Substitutions in a minibinder against a Caudoviricetes head-to-tail stopper

The target was the head-to-tail stopper of an unclassified member of the Caudoviricetes, possibly a single domain of it.

Target sequence: MQRNDLEADVVGAALNGDKILVLADTRDVVRPIFETIADAFQGDDGKVMDGVTIRRQNGRERIELRNGSRITFGTVRRPDSLRGLIADRVYTPDGTKVEVLRILEAVTITSPTAATLLYGIRVEA

Starting binder sequence: MKEANKKLVEKALKNLSKSEIASLFRRPLEAVKEGKELSPEDKKIFLRFLFRTSGVKAEDELDELVEDWDEVMKEGEEYLKEN

Structure prediction before any mutation:
């Protein structure tokens, strides 16, 4: 999928109760993604909506919804940190190494609707 | 739904790309077709994201739009069919 659609797809999946893992190549890429998604769960006054918990701790960003959804954020640079996670949907960059993709297959193995979705950066011609 | 609120939804859809609309509406439309009902909190999250990503200010209208959820879903579905 295109990078422009990533945040919309993640929010849509969260509304459906999915456990979601969003990965990027670096912290500099994942943090803006987290901030954009987290903003959807707050009012203009900054108050977090009922039924939502947002953890903003750098390196441990997470959004939880009362419906059971969880959005976890991380990078592909520490593959061992991904082992033991459980997710219904994983978003990972185009070019993610096969060794990481195998770990993500294990992360999603328990989900009947499991999907790993590759996303890229649109390059304007 | 009120005409003013319908115009806000139409403006939001017009400001988003077709692929963004398809990605955002996919799961909520599946829920409607399966007869599942999102909580009011989840409906507000959807609407807030829709308006913020489209640049439309509609915070005061969210509760009314939650009451008109089926009509909002129909607007999104019809927009995707036309484009």

All structures and outcomes described here came from computational prediction, and none was measured experimentally.

With p.Ser23Val in the binder's second helix and p.Arg48Lys in its third, the modelled complex seemed more loosely bound than the starting design, which remained the template. Neither sequence could be placed reliably on the target, so contacts offered no explanation.

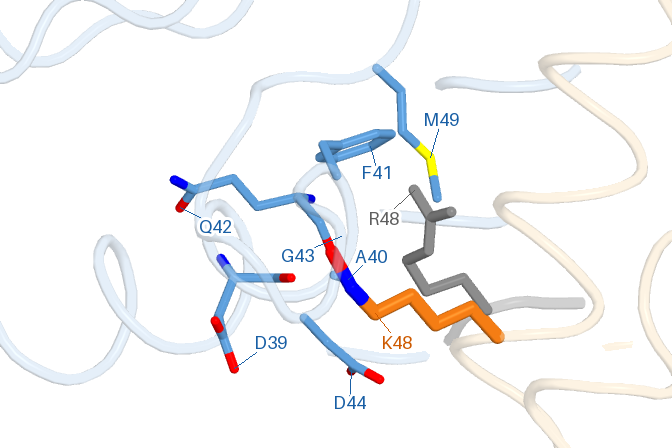
Binder p.Arg48Lys near target Asp39 to Asp44 and Met49, with the old side chain gray, the new one orange and target residues blue. Throughout, dashed lines are the polar contacts of just the one model drawn; only those that persist from model to model count as bonds in the text.

The next variant combined p.Ser23Met with p.Ile45Met, in the third helix. Relative to the template, predicted affinity was lowered. Both positions received a long, flexible side chain, but the binding mode remained uncertain.

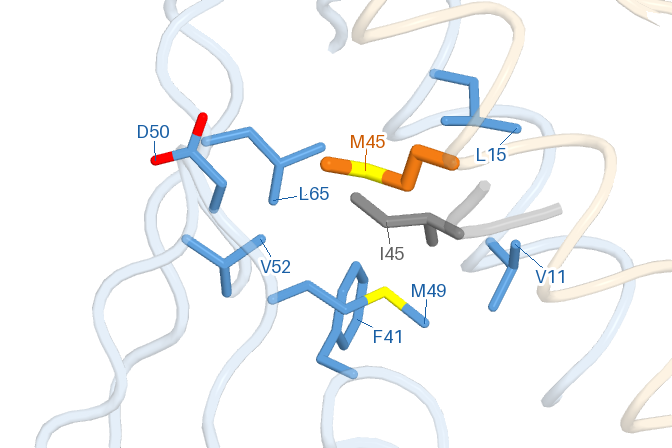
Binder p.Ile45Met with target Val11, Leu15, Phe41 and Met49.

Variant p.Leu24Phe, p.Asp42Lys, p.Arg52Gln was predicted to be a compromised binder. It enlarged a hydrophobic side chain on the second helix, and reversed one charge and removed another on the third, without yielding an interpretable interface.

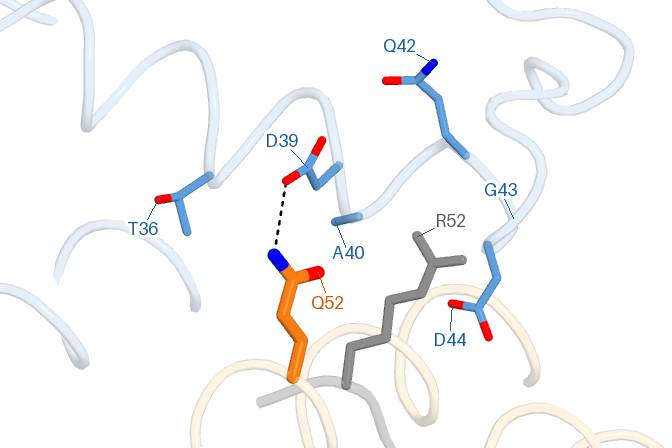
Binder p.Arg52Gln with target Asp39, Gln42 and Asp44.

Together, p.Glu20Tyr, p.Leu24Phe and p.Phe49Ser were a computed loss for binding. The second helix gained two aromatic rings and the third lost one, but again no dependable complex emerged.

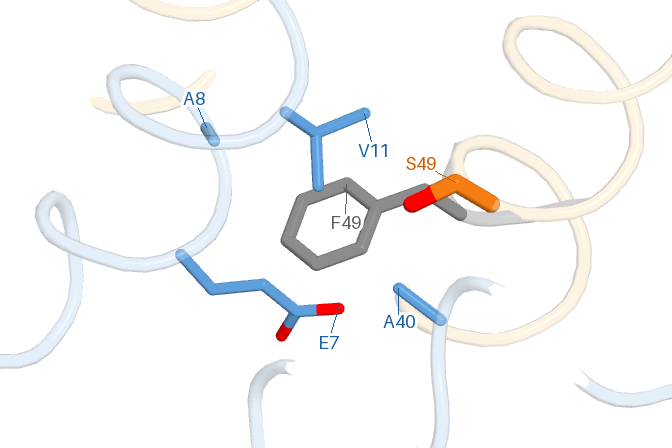
Binder p.Phe49Ser with target Glu7, Ala8, Val11 and Ala40.

With p.Glu20Trp and p.Asp42Glu, the predicted complex seemed much more tightly bound, and this variant became the template. The binder now docked in a defined way. Trp20 lay against target Ala8 and made a backbone hydrogen bond with target Asp5, while Glu42 touched target Leu15 and hydrogen-bonded to target Asn67. Replacing an acid near Asp5 with a broad ring may have helped, as may the longer reach of glutamate, but neither was tested alone.

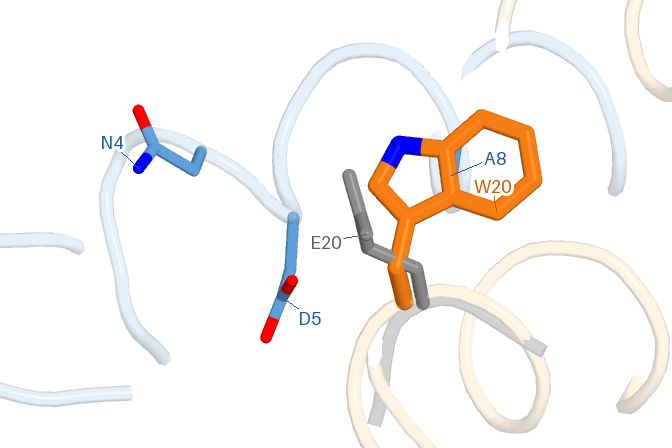
Binder p.Glu20Trp with target Asn4, Asp5 and Ala8.

Next came p.Glu42Gln with p.Ile45Phe. Predicted affinity fell far below that of the template. Gln42 gave up target Asn67 and hydrogen-bonded to the backbone of target Leu15. Phe45 kept the isoleucine's contacts with target Leu15, Phe41 and Met49 and added Val11 and Ala40, while binder Arg27 lost target Asn16. The ring may have fitted this hydrophobic patch poorly despite touching more of it.

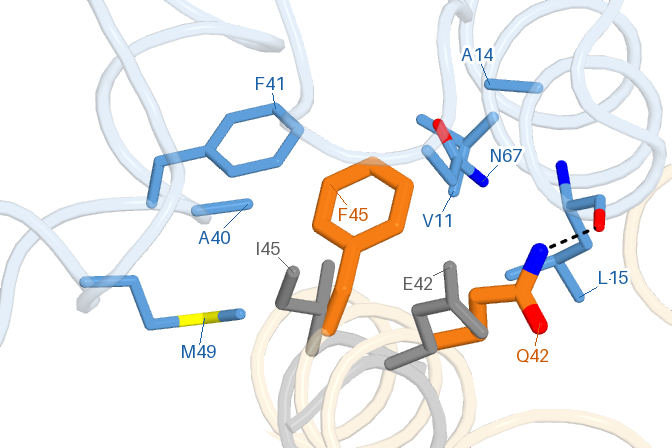
Binder p.Ile45Phe and p.Glu42Gln with target Leu15, Phe41, Met49 and Asn67.

Variant p.Leu38Tyr, p.Arg52Lys behaved in the model as an improved binder and was carried forward. In the loop before the third helix, Leu38 had only grazed target Leu15; Tyr38 rested on it and hydrogen-bonded to target Asn16, suiting a spot with both nonpolar and polar character. Lys52 kept the arginine's hydrogen bonds to the backbone of target Asp39 and Gln42, but formed its salt bridge with Asp39 instead of Asp44. Binder Arg27 also switched partners, from target Asp18 to Asp9.

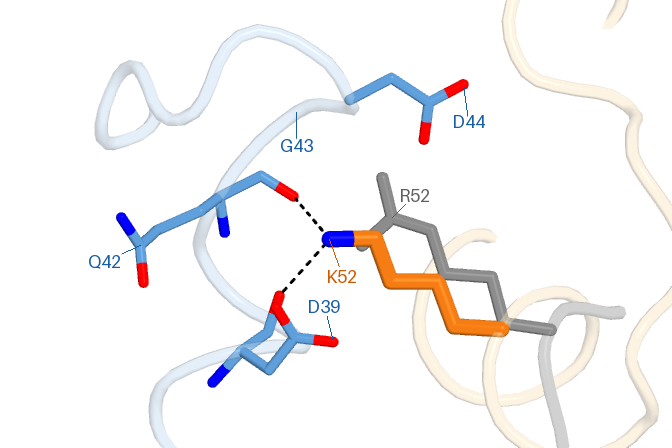
Binder p.Arg52Lys with target Asp39, Gln42, Gly43 and Asp44.

The pair p.Ser19Asn and p.Ile45Val was a large predicted loss for binding. Asn19, on the second helix, lacked the serine's hydrogen bond to target Asp5. Val45, one carbon shorter than isoleucine, still met target Leu15, Phe41 and Met49 but no longer reached Leu65. Either loss could have contributed.

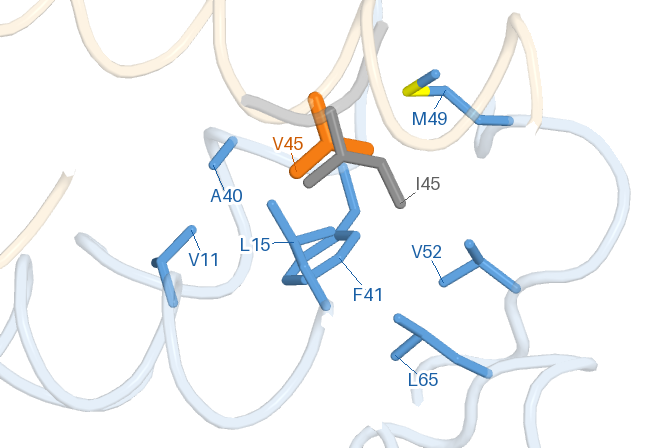
Binder p.Ile45Val with target Leu15, Phe41, Met49 and Leu65.

With p.Leu24Val and p.Lys52Tyr, the modelled complex seemed about as tightly bound as the template, which was retained. Val24 lost the leucine's contact with target Val11 and only brushed Ala8. Tyr52 traded the lysine's hydrogen bonds and salt bridge for packing against target Asp39 and Ala40. New contacts elsewhere, including binder Phe49 against target Phe41, may have compensated.

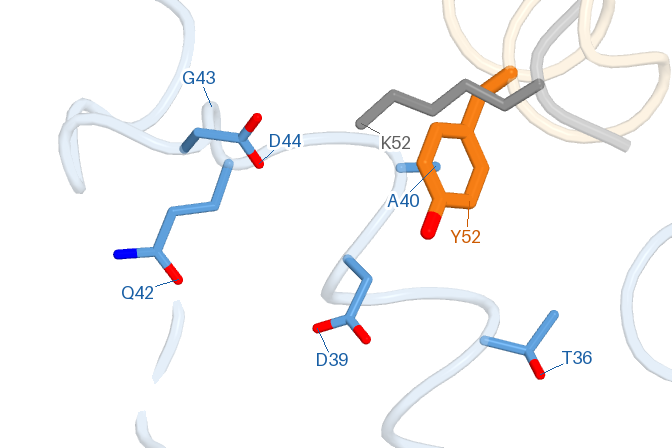
Binder p.Lys52Tyr with target Asp39, Ala40 and Gln42.

A further variant carried p.Glu41Met and p.Phe46Lys, both in the third helix. Predicted affinity was sharply lowered, and the binder could no longer be placed with confidence. Glu41 had formed a salt bridge with target Arg66, and Phe46 had covered target Leu15. A charged lysine beside that leucine was a plausible cause, although it was not isolated.

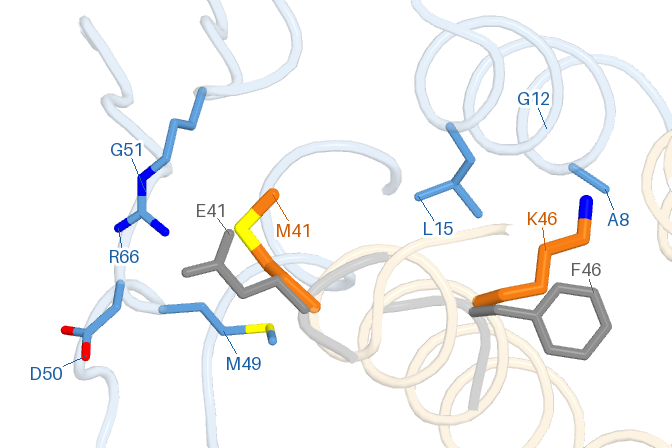
Binder p.Glu41Met and p.Phe46Lys with target Leu15 and Arg66.

Variant p.Ser19Ala, p.Arg26His was computed to be a weaker binder. Without a hydroxyl, Ala19 could not keep the hydrogen bond to target Asp5. Further along the second helix, the shorter, mostly neutral His26 made a hydrogen bond to target Asp9 in place of the arginine's salt bridge. Both changes probably loosened the hold on these acids.

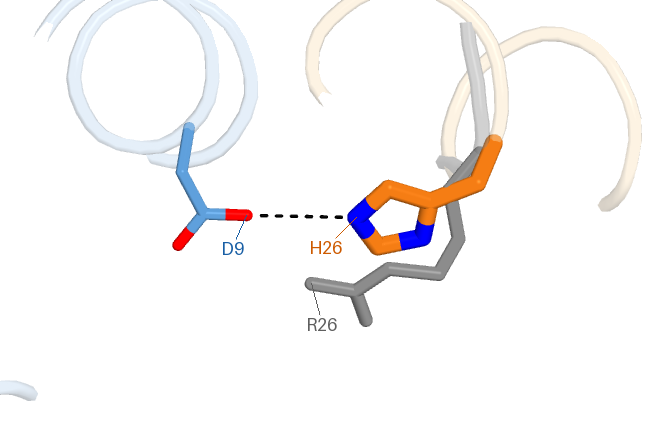
Binder p.Arg26His with target Asp9.

The combination of p.Arg27Lys, p.Glu42Gln and p.Ile45Ala was a major loss for predicted binding. Lys27 stayed against target Gly12, Ala13 and Asn16, but its salt bridge was to Asp18 rather than Asp9. Gln42 again lost the hydrogen bond to target Asn67. Ala45 kept only target Met49, losing Leu15, Phe41 and Leu65, which probably left the hydrophobic patch underfilled.

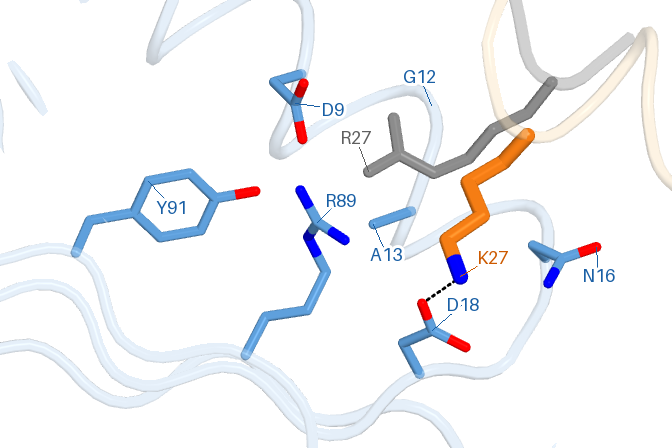
Binder p.Arg27Lys with target Asp9, Gly12, Ala13, Asn16 and Asp18.

With p.Leu24Met and p.Phe49Leu, the predicted complex seemed far more loosely bound and had no reliable geometry. In the template, Leu24 had touched target Val11, and Phe49 had spanned target Glu7, Ala8, Val11 and Ala40. Hydrophobicity was conserved at both positions, suggesting that shape mattered.

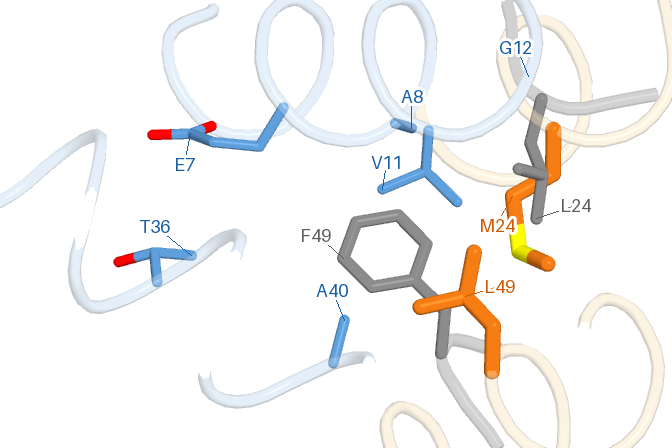
Binder p.Phe49Leu and p.Leu24Met with target Glu7, Ala8, Val11 and Ala40.

Another variant joined p.Arg27Lys to p.Glu41Ile and p.Arg48Glu. Predicted affinity was raised, and it became the template. Lys27 again exchanged target Asp9 for Asp18, so the earlier loss with this substitution more likely arose at positions 42 or 45. Ile41 packed against target Arg66 in place of the salt bridge. Glu48 kept target Met49 but lost the arginine's contacts with Ala40 and Gln42, and binder Glu42 lost its hydrogen bond to target Asn67. The gain may have come partly from the binder's loop, where Lys36 now hydrogen-bonded to the side chain and backbone of target Asn16, and Tyr38 packed against it.

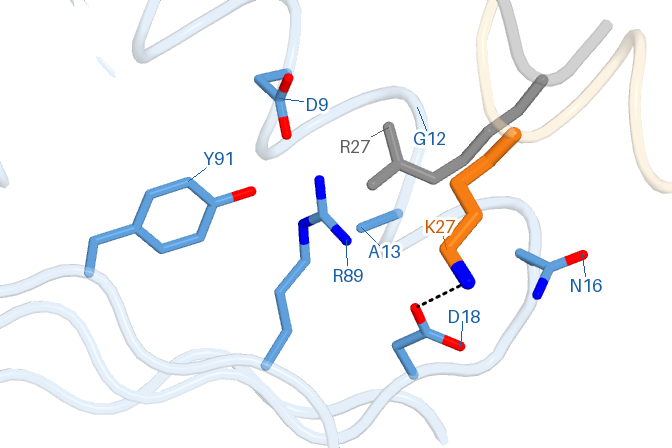
Binder p.Arg27Lys with target Asp9, Asn16, Asp18 and Arg89.

Variant p.Leu24Asn, p.Glu42Leu, p.Lys52Leu was predicted to be a severely compromised binder, with no trustworthy placement. It put a polar group where Leu24 had met target Val11 and removed the acid beside target Asn67. It also removed the amine that had engaged target Asp39 and Gln42, although the earlier Tyr52 variant had tolerated that loss.

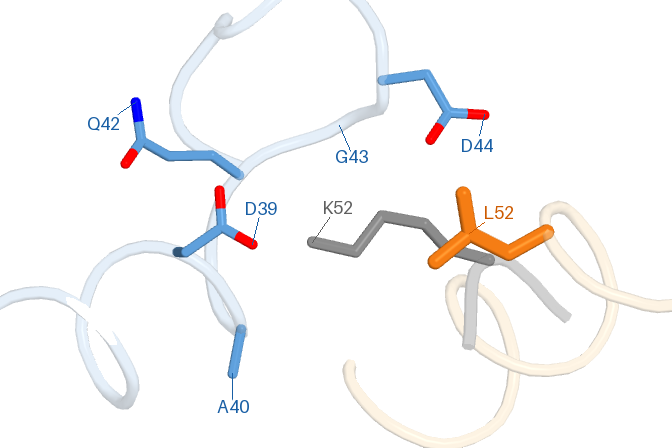
Binder p.Lys52Leu laid onto the template's pose, with target Asp39, Gln42 and Asp44.

Collectively, p.Ser19Asp, p.Glu48Gln and p.Phe49Tyr were a large computed loss for binding. Asp19 replaced the hydrogen bond to target Asp5 with a nearby like charge, which was probably repulsive. Gln48 kept target Met49 and added a hydrogen bond to the backbone of Ala40. Tyr49 gained target Phe41 but lost Glu7 and Ala8, and binder Lys27 lost target Asn16 and Asp18.

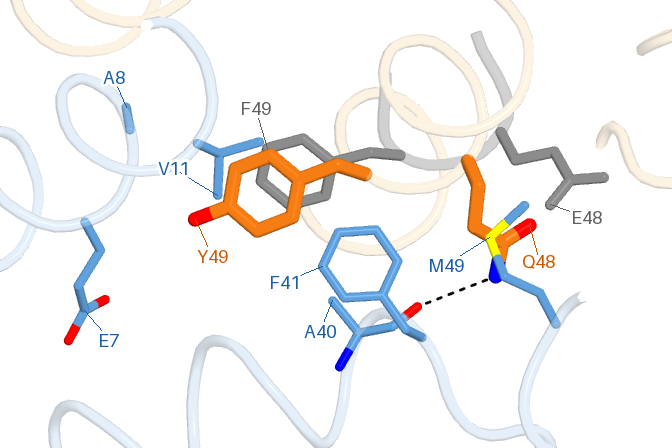
Binder p.Phe49Tyr and p.Glu48Gln with target Glu7, Ala8, Ala40, Phe41 and Met49.

With p.Ala31Ser and p.Lys36Ser, the modelled complex seemed much more loosely bound. Position 31, on the second helix, only skimmed target Asn16 before and after. The short Ser36 lost the lysine's hydrogen bonds to Asn16 and found no lasting partner, the likelier explanation. Binder Glu42 regained its hydrogen bond to target Asn67, without rescuing the variant.

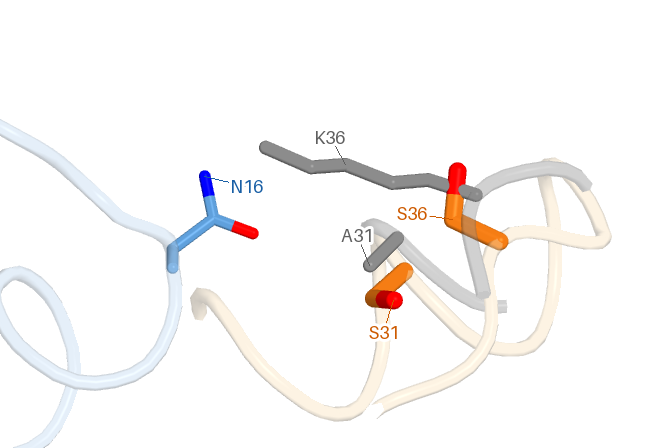
Binder p.Lys36Ser and p.Ala31Ser with target Asn16.

The best design overall carried p.Glu20Trp, p.Arg27Lys, p.Leu38Tyr, p.Glu41Ile, p.Asp42Glu, p.Arg48Glu and p.Arg52Lys. It was predicted to bind far better than the starting design, through a confidently modelled interface.

Final binder sequence: MKEANKKLVEKALKNLSKSWIASLFRKPLEAVKEGKEYSPIEKKIFLEFLFKTSGVKAEDELDELVEDWDEVMKEGEEYLKEN

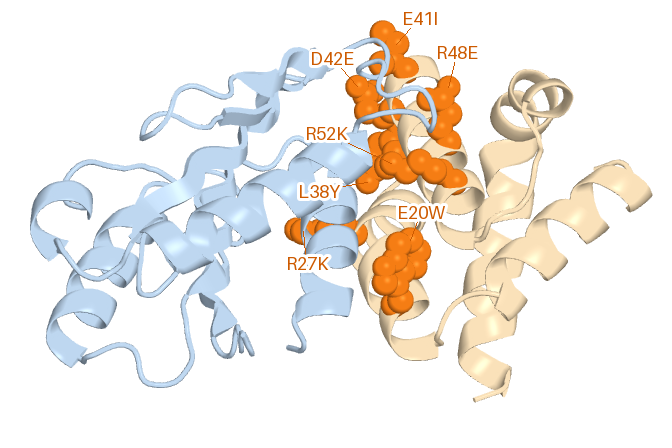
The final complex, with the target pale blue, the binder pale orange and side chains that differ from the start as orange spheres.

Substitutions were always made in groups, so the preferences at individual positions were inferred. The predictions favored a hydrophobic center, with binder Ile45 against target Leu15, Phe41 and Met49, Phe46 on target Leu15, and Phe49 across target Ala8, Val11 and Ala40. Every variant that altered one of these three fared worse, even with a conservative replacement. Binder Trp20 on target Ala8 and Glu42 beside target Leu15 and Asn67 arrived with the largest predicted gain.

Around this center, the predictions favored a small hydroxyl at binder position 19 for target Asp5, arginine at 26 for target Asp9, and a basic residue at 27 within reach of target Asp9 or Asp18. They also favored long hydrogen-bonding side chains in the loop, Lys36 and Tyr38, for target Asn16. Lysine at 52 suited target Asp39, although tyrosine was tolerated alongside Val24, and the salt bridge to target Arg66 appeared dispensable. The predictions argued against an acid facing target Asp5, a lysine at position 46, neutral replacements for Glu42, a short side chain at 36, and any change in the size or shape of Ile45 or Phe49.